Engineer: The target is the phosphocarrier protein HPr from Burkholderiaceae: MAQALIEIGPKWGRYDTARAGEALAGAAGRFQSDIVVVANGRHANAKDAMSVVALRAKCGTRMQILSSGPDEDDALDSLASLLTQR

The starting binder is a nanobody: QVQLVETGGGLVQAGGSLRLSCAASGNISSLFVVGWYRQAPGKQRELVAAIISRGNAVYADSVQGRFTISRDNAKNAVYLQMNSLTPEDTAVYFCNAEPRSSRGYSSGNDYWGQGTQVTVSS

A model of the two together, with the target as the first chain:
Amino acid sequence: MAQALIEIGPKWGRYDTARAGEALAGAAGRFQSDIVVVANGRHANAKDAMSVVALRAKCGTRMQILSSGPDEDDALDSLASLLTQR
Amino acid sequence: QVQLVETGGGLVQAGGSLRLSCAASGNISSLFVVGWYRQAPGKQRELVAAIISRGNAVYADSVQGRFTISRDNAKNAVYLQMNSLTPEDTAVYFCNAEPRSSRGYSSGNDYWGQGTQVTVSS
């Protein structure tokens, strides 16, 4: 099991919320692991774009990422890198 | 379909403990994430704790170290052990379950229980 707390970087502030949700869900969907993200008092399946959009996360939002499965460390590292990009 | 029924709420004095139970009518092991939310009067519903299918848990900062979420697939149930309760924990507590999404549409919180009242007196 892997988890991290990150702060969303400025690159994510440049997407509209629908495109940000699709990008995260697409990246997460490449992994076998279950991935949950938590922000703004809500949780979301990271592989579900609409659930991610509902978080209303933006640049500077603190987000927890939970990953559980055979590729859990790779999934966590990939999503954390994506979400913190400048 | 998953139906969720919360039990275990009630009135307790500050410093006390309660254990909430969320019983599921469907196969809870097929659910991707199960969570406990709470809503205090005049406030928005907020996540308290969530547990994913393999037992990983996340907690709100305000309950970290005091509350423990767990799941028991044999009993088809999820629990919230609440220790060191304070009046700020007074709320209606809701169980929420999200099935594994293969694609597409989810509101993020697909199934909700009716809620159980927790009241913590000073």

How does it sit?

Analyst: All structures and outcomes here are computed, not measured, with each edit's effect inferred from how a structure prediction model rates the interface. Numbering is sequential along each chain.

The binder covers the target's strands. Its F32, V33 and I52 surround target V36, while L47 and V58 meet target V38. Framework Y37 hydrogen-bonds to target H43, and R100 in CDR3 forms a salt bridge with target D34.

Engineer: What about the binder edits V to L at position 33 and G to D at position 108?

Analyst: Predicted affinity decreases sharply. V33 lies against target V36 and H43, and G108 has no stable contact. The variant cannot be placed reliably, so the cause is unclear.

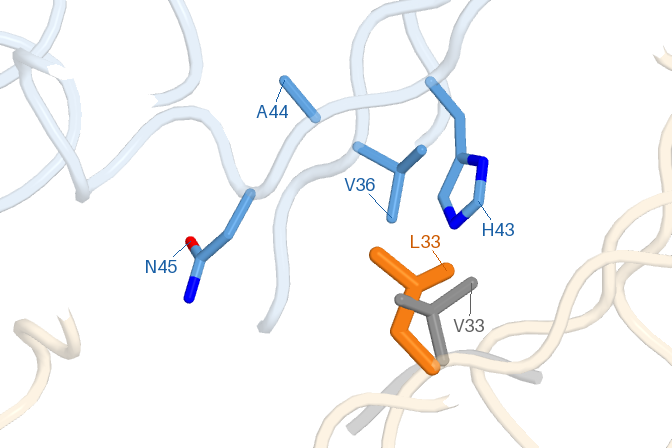
V to L at position 33, with the old side chain gray, the new one orange, and target V36, H43, A44 and N45 blue. Here and below, any dashes link polar atoms that lie close in one sampled model; the description keeps to bonds found in a majority of the models.

Engineer: V to I at position 58 and R to I at position 100?

Analyst: This scores far below the baseline, with no dependable pose. Isoleucine cannot keep the salt bridge to target D34, though altered packing at 58 could also matter.

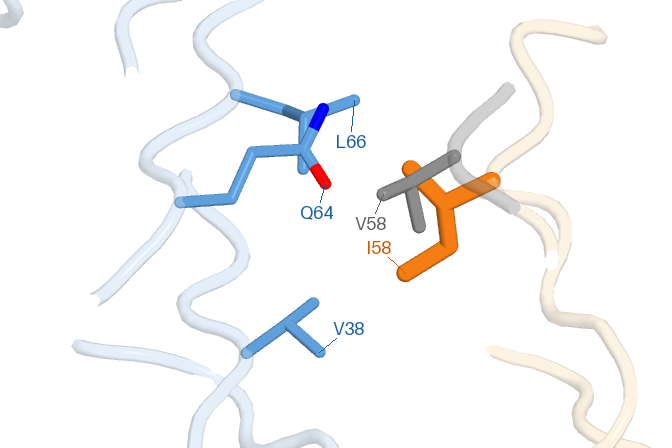
V to I at position 58, beside target V38, Q64 and L66.

Engineer: F to L at position 32 and R to N at position 54?

Analyst: Predicted affinity increases greatly, and both edits enter the baseline. L32 keeps phenylalanine's contacts with target D34, V36 and N45. Where R54 only grazes the target, the shorter N54 rests against its M1 and S68 and hydrogen-bonds to its S67 backbone. Binder S53 switches its hydrogen bond from target D34 to S68. Smaller side chains may let the loops seat better, but neither edit is isolated.

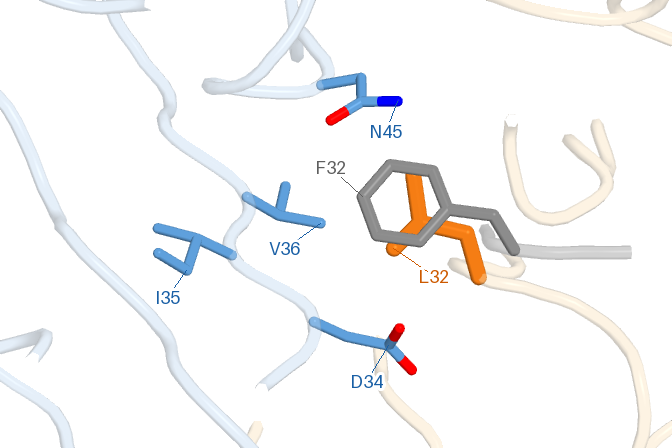
F to L at position 32, beside target D34, V36 and N45.

Engineer: L to F at position 32 and N to D at position 56?

Analyst: By the model, binding is much less likely. F32 touches the same residues as leucine. D56 trades a hydrogen bond with the target's A2 backbone for one with its S68, and binder V33 and I52 leave target V36. Either bulk or charge could be responsible.

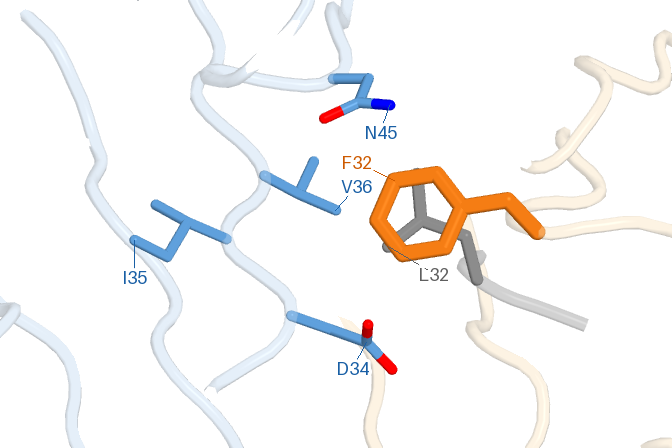
L to F at position 32, beside target D34, V36 and N45.

Engineer: R to H at position 100 and S to Y at position 101?

Analyst: Predicted affinity decreases. H100 still reaches target D34, but a hydrogen bond replaces the salt bridge, plausibly a poorer match for an acid. Y101 finds no lasting partner.

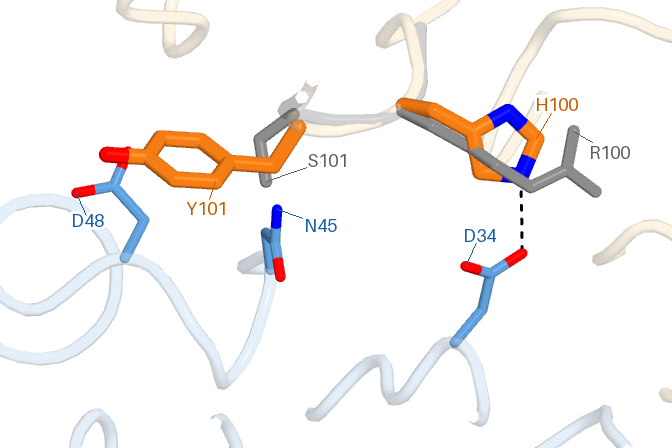
R to H at position 100 and S to Y at position 101, with target D34, N45 and D48.

Engineer: R to T at position 100 and S to A at position 106?

Analyst: The pair scores far below the baseline, and its placement is uncertain. S106 only brushes target D48, so losing the charge facing target D34 is the likelier cause.

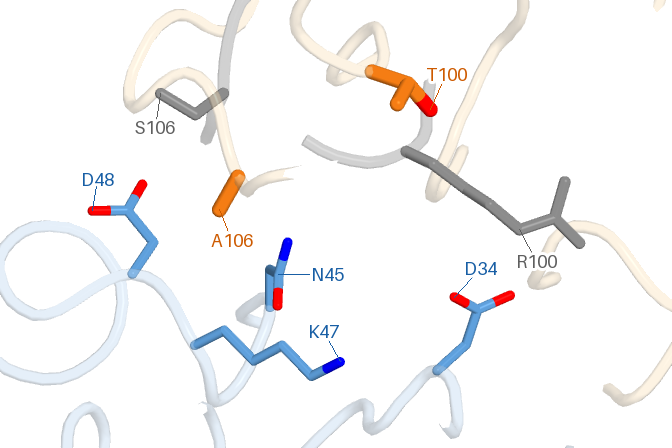
R to T at position 100 and S to A at position 106, with target D34, K47 and D48.

Engineer: V to I at position 58 and E to R at position 98?

Analyst: Predicted affinity decreases steeply, and no reliable pose emerges. E98 hydrogen-bonds to target H43, a role that a long, positive arginine may fill poorly, but position 58 changes too.

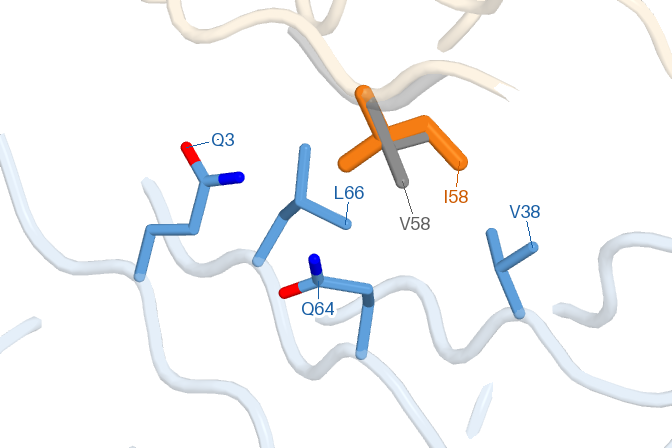
V to I at position 58, laid onto the earlier pose, with target V38, Q64 and L66.

Engineer: S to L at position 53 and E to L at position 98?

Analyst: This is far less likely to bind, by the model. The hydrogen bonds from 53 to target S68 and from 98 to target H43 disappear. L98 lies along target H43, A44 and N45, but that packing apparently does not compensate.

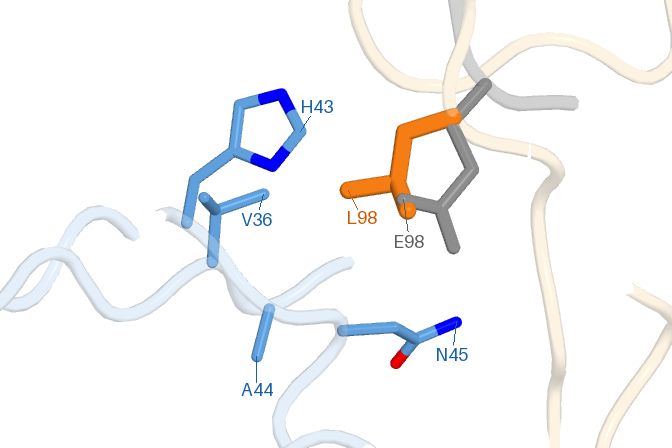
E to L at position 98, beside target H43, A44 and N45.

Engineer: N to W at position 56 and V to L at position 58?

Analyst: That step scores below the baseline. W56 keeps target M1 but loses the bond to the A2 backbone, and L58 keeps target V38 but leaves Q64 and L66. The larger side chains seem to fit less closely.

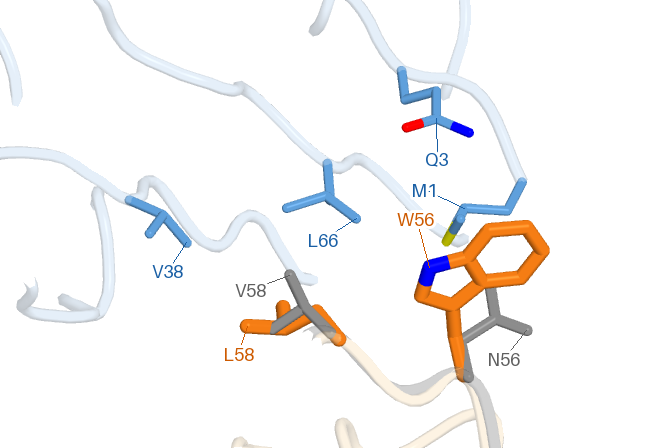
N to W at position 56 and V to L at position 58, the old binder laid onto the new pose, with target M1, V38 and L66.

Engineer: G to Q at position 55 and S to E at position 107?

Analyst: Predicted affinity decreases. Neither position engages the target much, yet binder S53 and N54 lose their hydrogen bonds to target S68 and S67. Glycine may permit a loop shape that supports them.

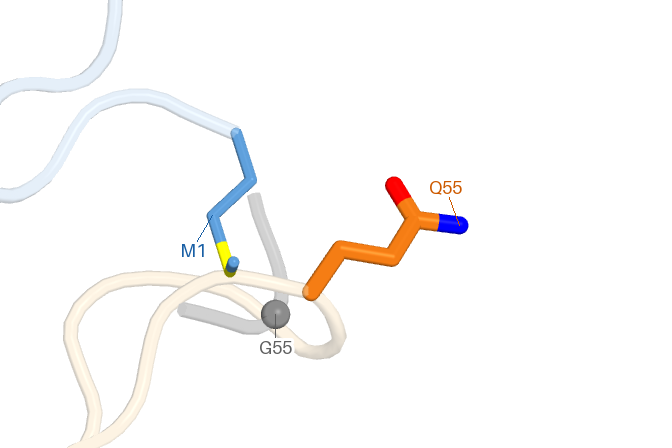
G to Q at position 55, near target M1.

Engineer: V to I at position 33 and G to N at position 108?

Analyst: Predicted affinity is essentially unchanged, so the baseline stays. I33 covers target V36 and H43 as valine does, and 108 remains out of steady contact.

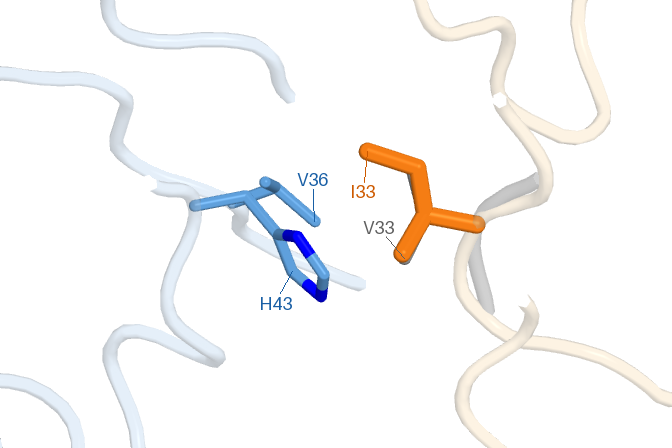
V to I at position 33, beside target V36 and H43.

Engineer: V to I at position 58 and S to Q at position 101?

Analyst: The model makes this less likely to bind. I58 retains target V38, Q64 and L66, and 101 loses only a glancing touch on target N45. The contacts do not explain the drop.

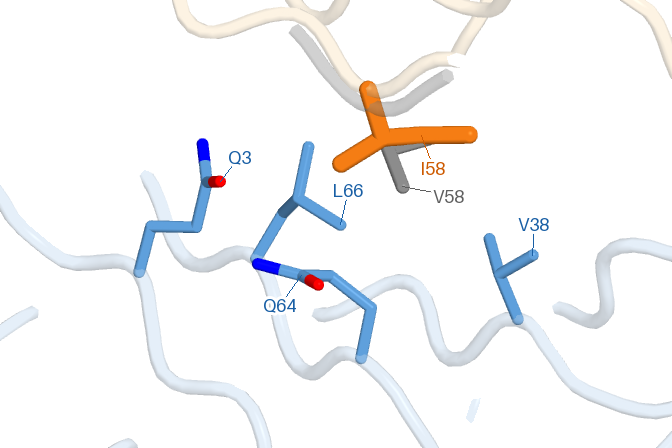
V to I at position 58, with target Q3, V38, Q64 and L66.

Engineer: V to I at position 33 and S to Y at position 53?

Analyst: Predicted affinity decreases greatly. Y53 loses serine's hydrogen bond to target S68, and I33 shifts from target H43 to N45. Since I33 is tolerated in an earlier step, the bulky tyrosine is the stronger suspect.

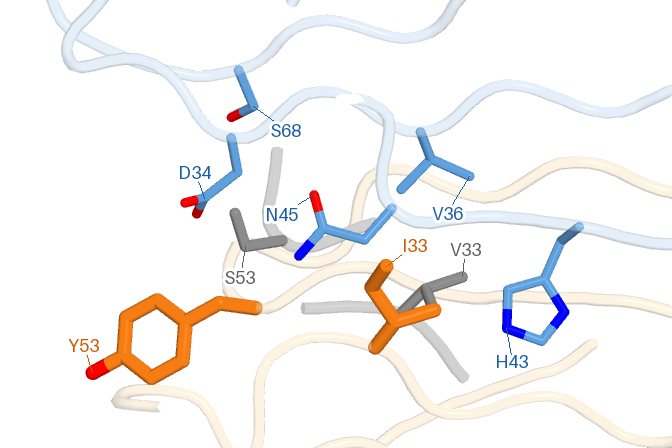
V to I at position 33 and S to Y at position 53, with target D34, V36, H43 and S68.

Engineer: I to L at position 52 and V to M at position 58?

Analyst: This scores above the baseline and replaces it. L52 adds target S68 to its contacts with V36, L66 and S67, while M58 keeps target V38 and L66 but leaves Q64. Binder N56 gains hydrogen bonds to target Q3 and the S67 backbone, as S53 and N54 lose theirs to S68 and S67. Hydrophobic side chains without a branch near the backbone may settle better on these strands, though the edits share the credit.

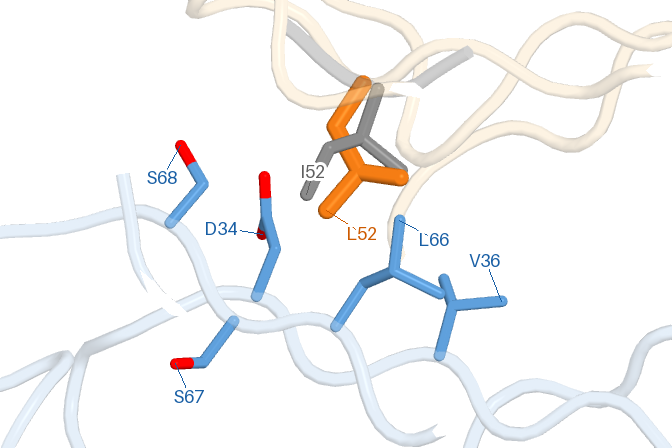
I to L at position 52, beside target V36, L66, S67 and S68.

Engineer: V to M at position 33 and Y to K at position 105?

Analyst: It scores about level with the baseline and is not kept. M33 touches target H43 as well as V36, and K105 gives up only a faint contact with target K47.

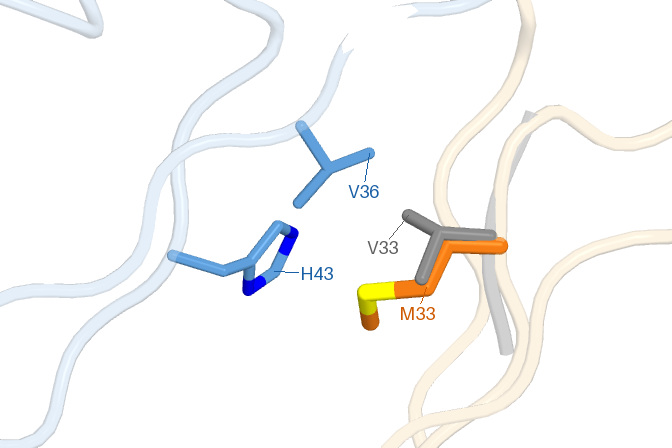
V to M at position 33, beside target V36 and H43.

Engineer: N to D at position 54 and S to L at position 106?

Analyst: Binding becomes much less likely, by the model. N54 hydrogen-bonds to target S68, and an acid there might be repelled by target E72. Without a trustworthy pose, crowding by L106 near target D48 is also possible.

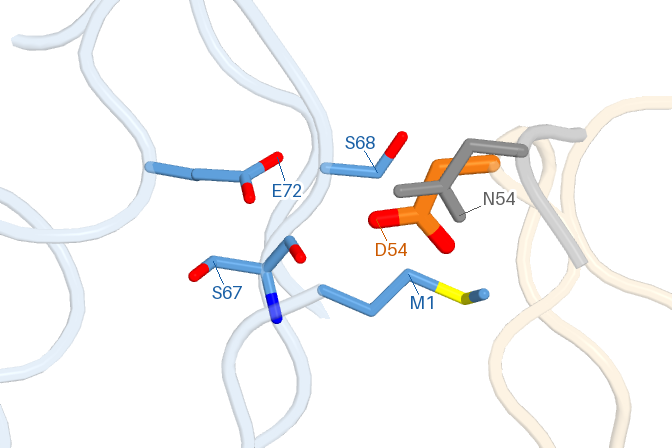
N to D at position 54, laid onto the earlier pose, with target S67, S68 and E72.

Engineer: Y to G at position 59 and S to G at position 101?

Analyst: Predicted affinity increases, and both edits are kept. Neither position has a stable target contact before or after, so the effect is presumably indirect, perhaps through backbone freedom. Binder E98 moves its hydrogen bond from target H43 to N45, and binder L32 leaves target V36 and N45.

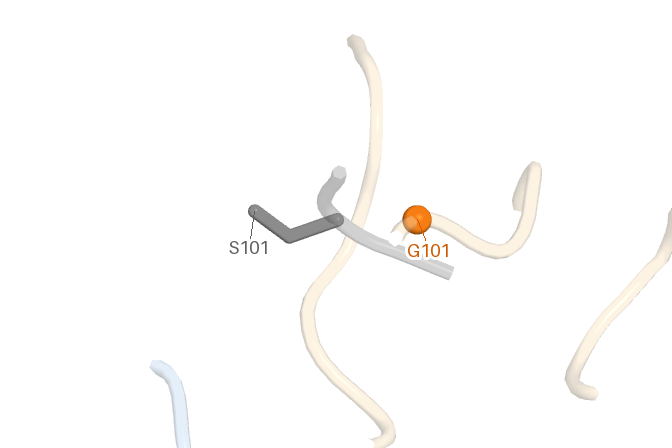
S to G at position 101, with no target residue close enough to draw.

Engineer: G to Q at position 55 and E to M at position 98?

Analyst: This scores far below the baseline, with no convincing placement. Methionine cannot reproduce glutamate's hydrogen bond to target N45, but Q55 also appears in an earlier losing step, so both may contribute.

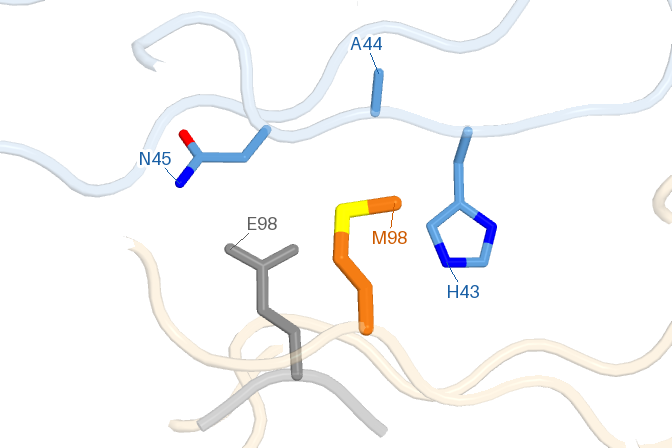
E to M at position 98, beside target H43, A44 and N45.

Engineer: Which design is best overall?

Analyst: The one carrying L32, L52, N54, M58, G59 and G101, which scores far above the start and has a confidently predicted interface: QVQLVETGGGLVQAGGSLRLSCAASGNISSLLVVGWYRQAPGKQRELVAAILSNGNAMGADSVQGRFTISRDNAKNAVYLQMNSLTPEDTAVYFCNAEPRGSRGYSSGNDYWGQGTQVTVSS

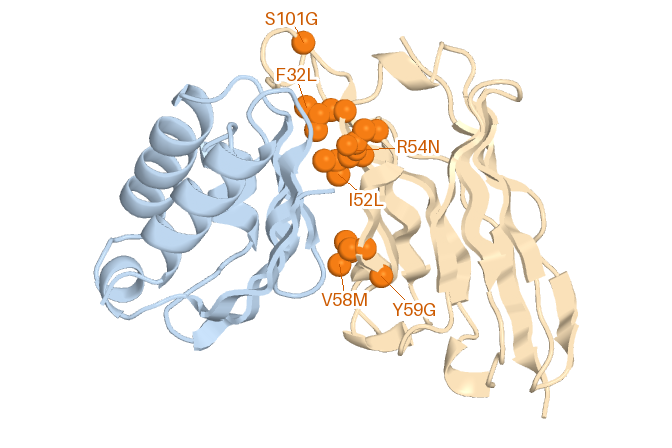
The final complex, target pale blue and binder pale orange, with side chains that differ from the start as orange spheres.

Engineer: What does this target want from a binder?

Analyst: The predictions favor medium-sized hydrophobic side chains over target V36, V38 and L66, supplied by V33, L47, L52 and M58, with L32 alongside at target D34. Position 33 can also take isoleucine or methionine.

Around that patch they favor polar partners: N54 for target S68, N56 for target Q3 and nearby backbone, Y37 for target H43, E98 for target N45, and a positive R100 for target D34. Small residues appear to suit 53, 55, 59 and 101.

They disfavor replacing E98 or R100, acids at 54 or 56, bulk at 53, and isoleucine or leucine at 58. Because the edits come in pairs, each single-position preference remains an inference.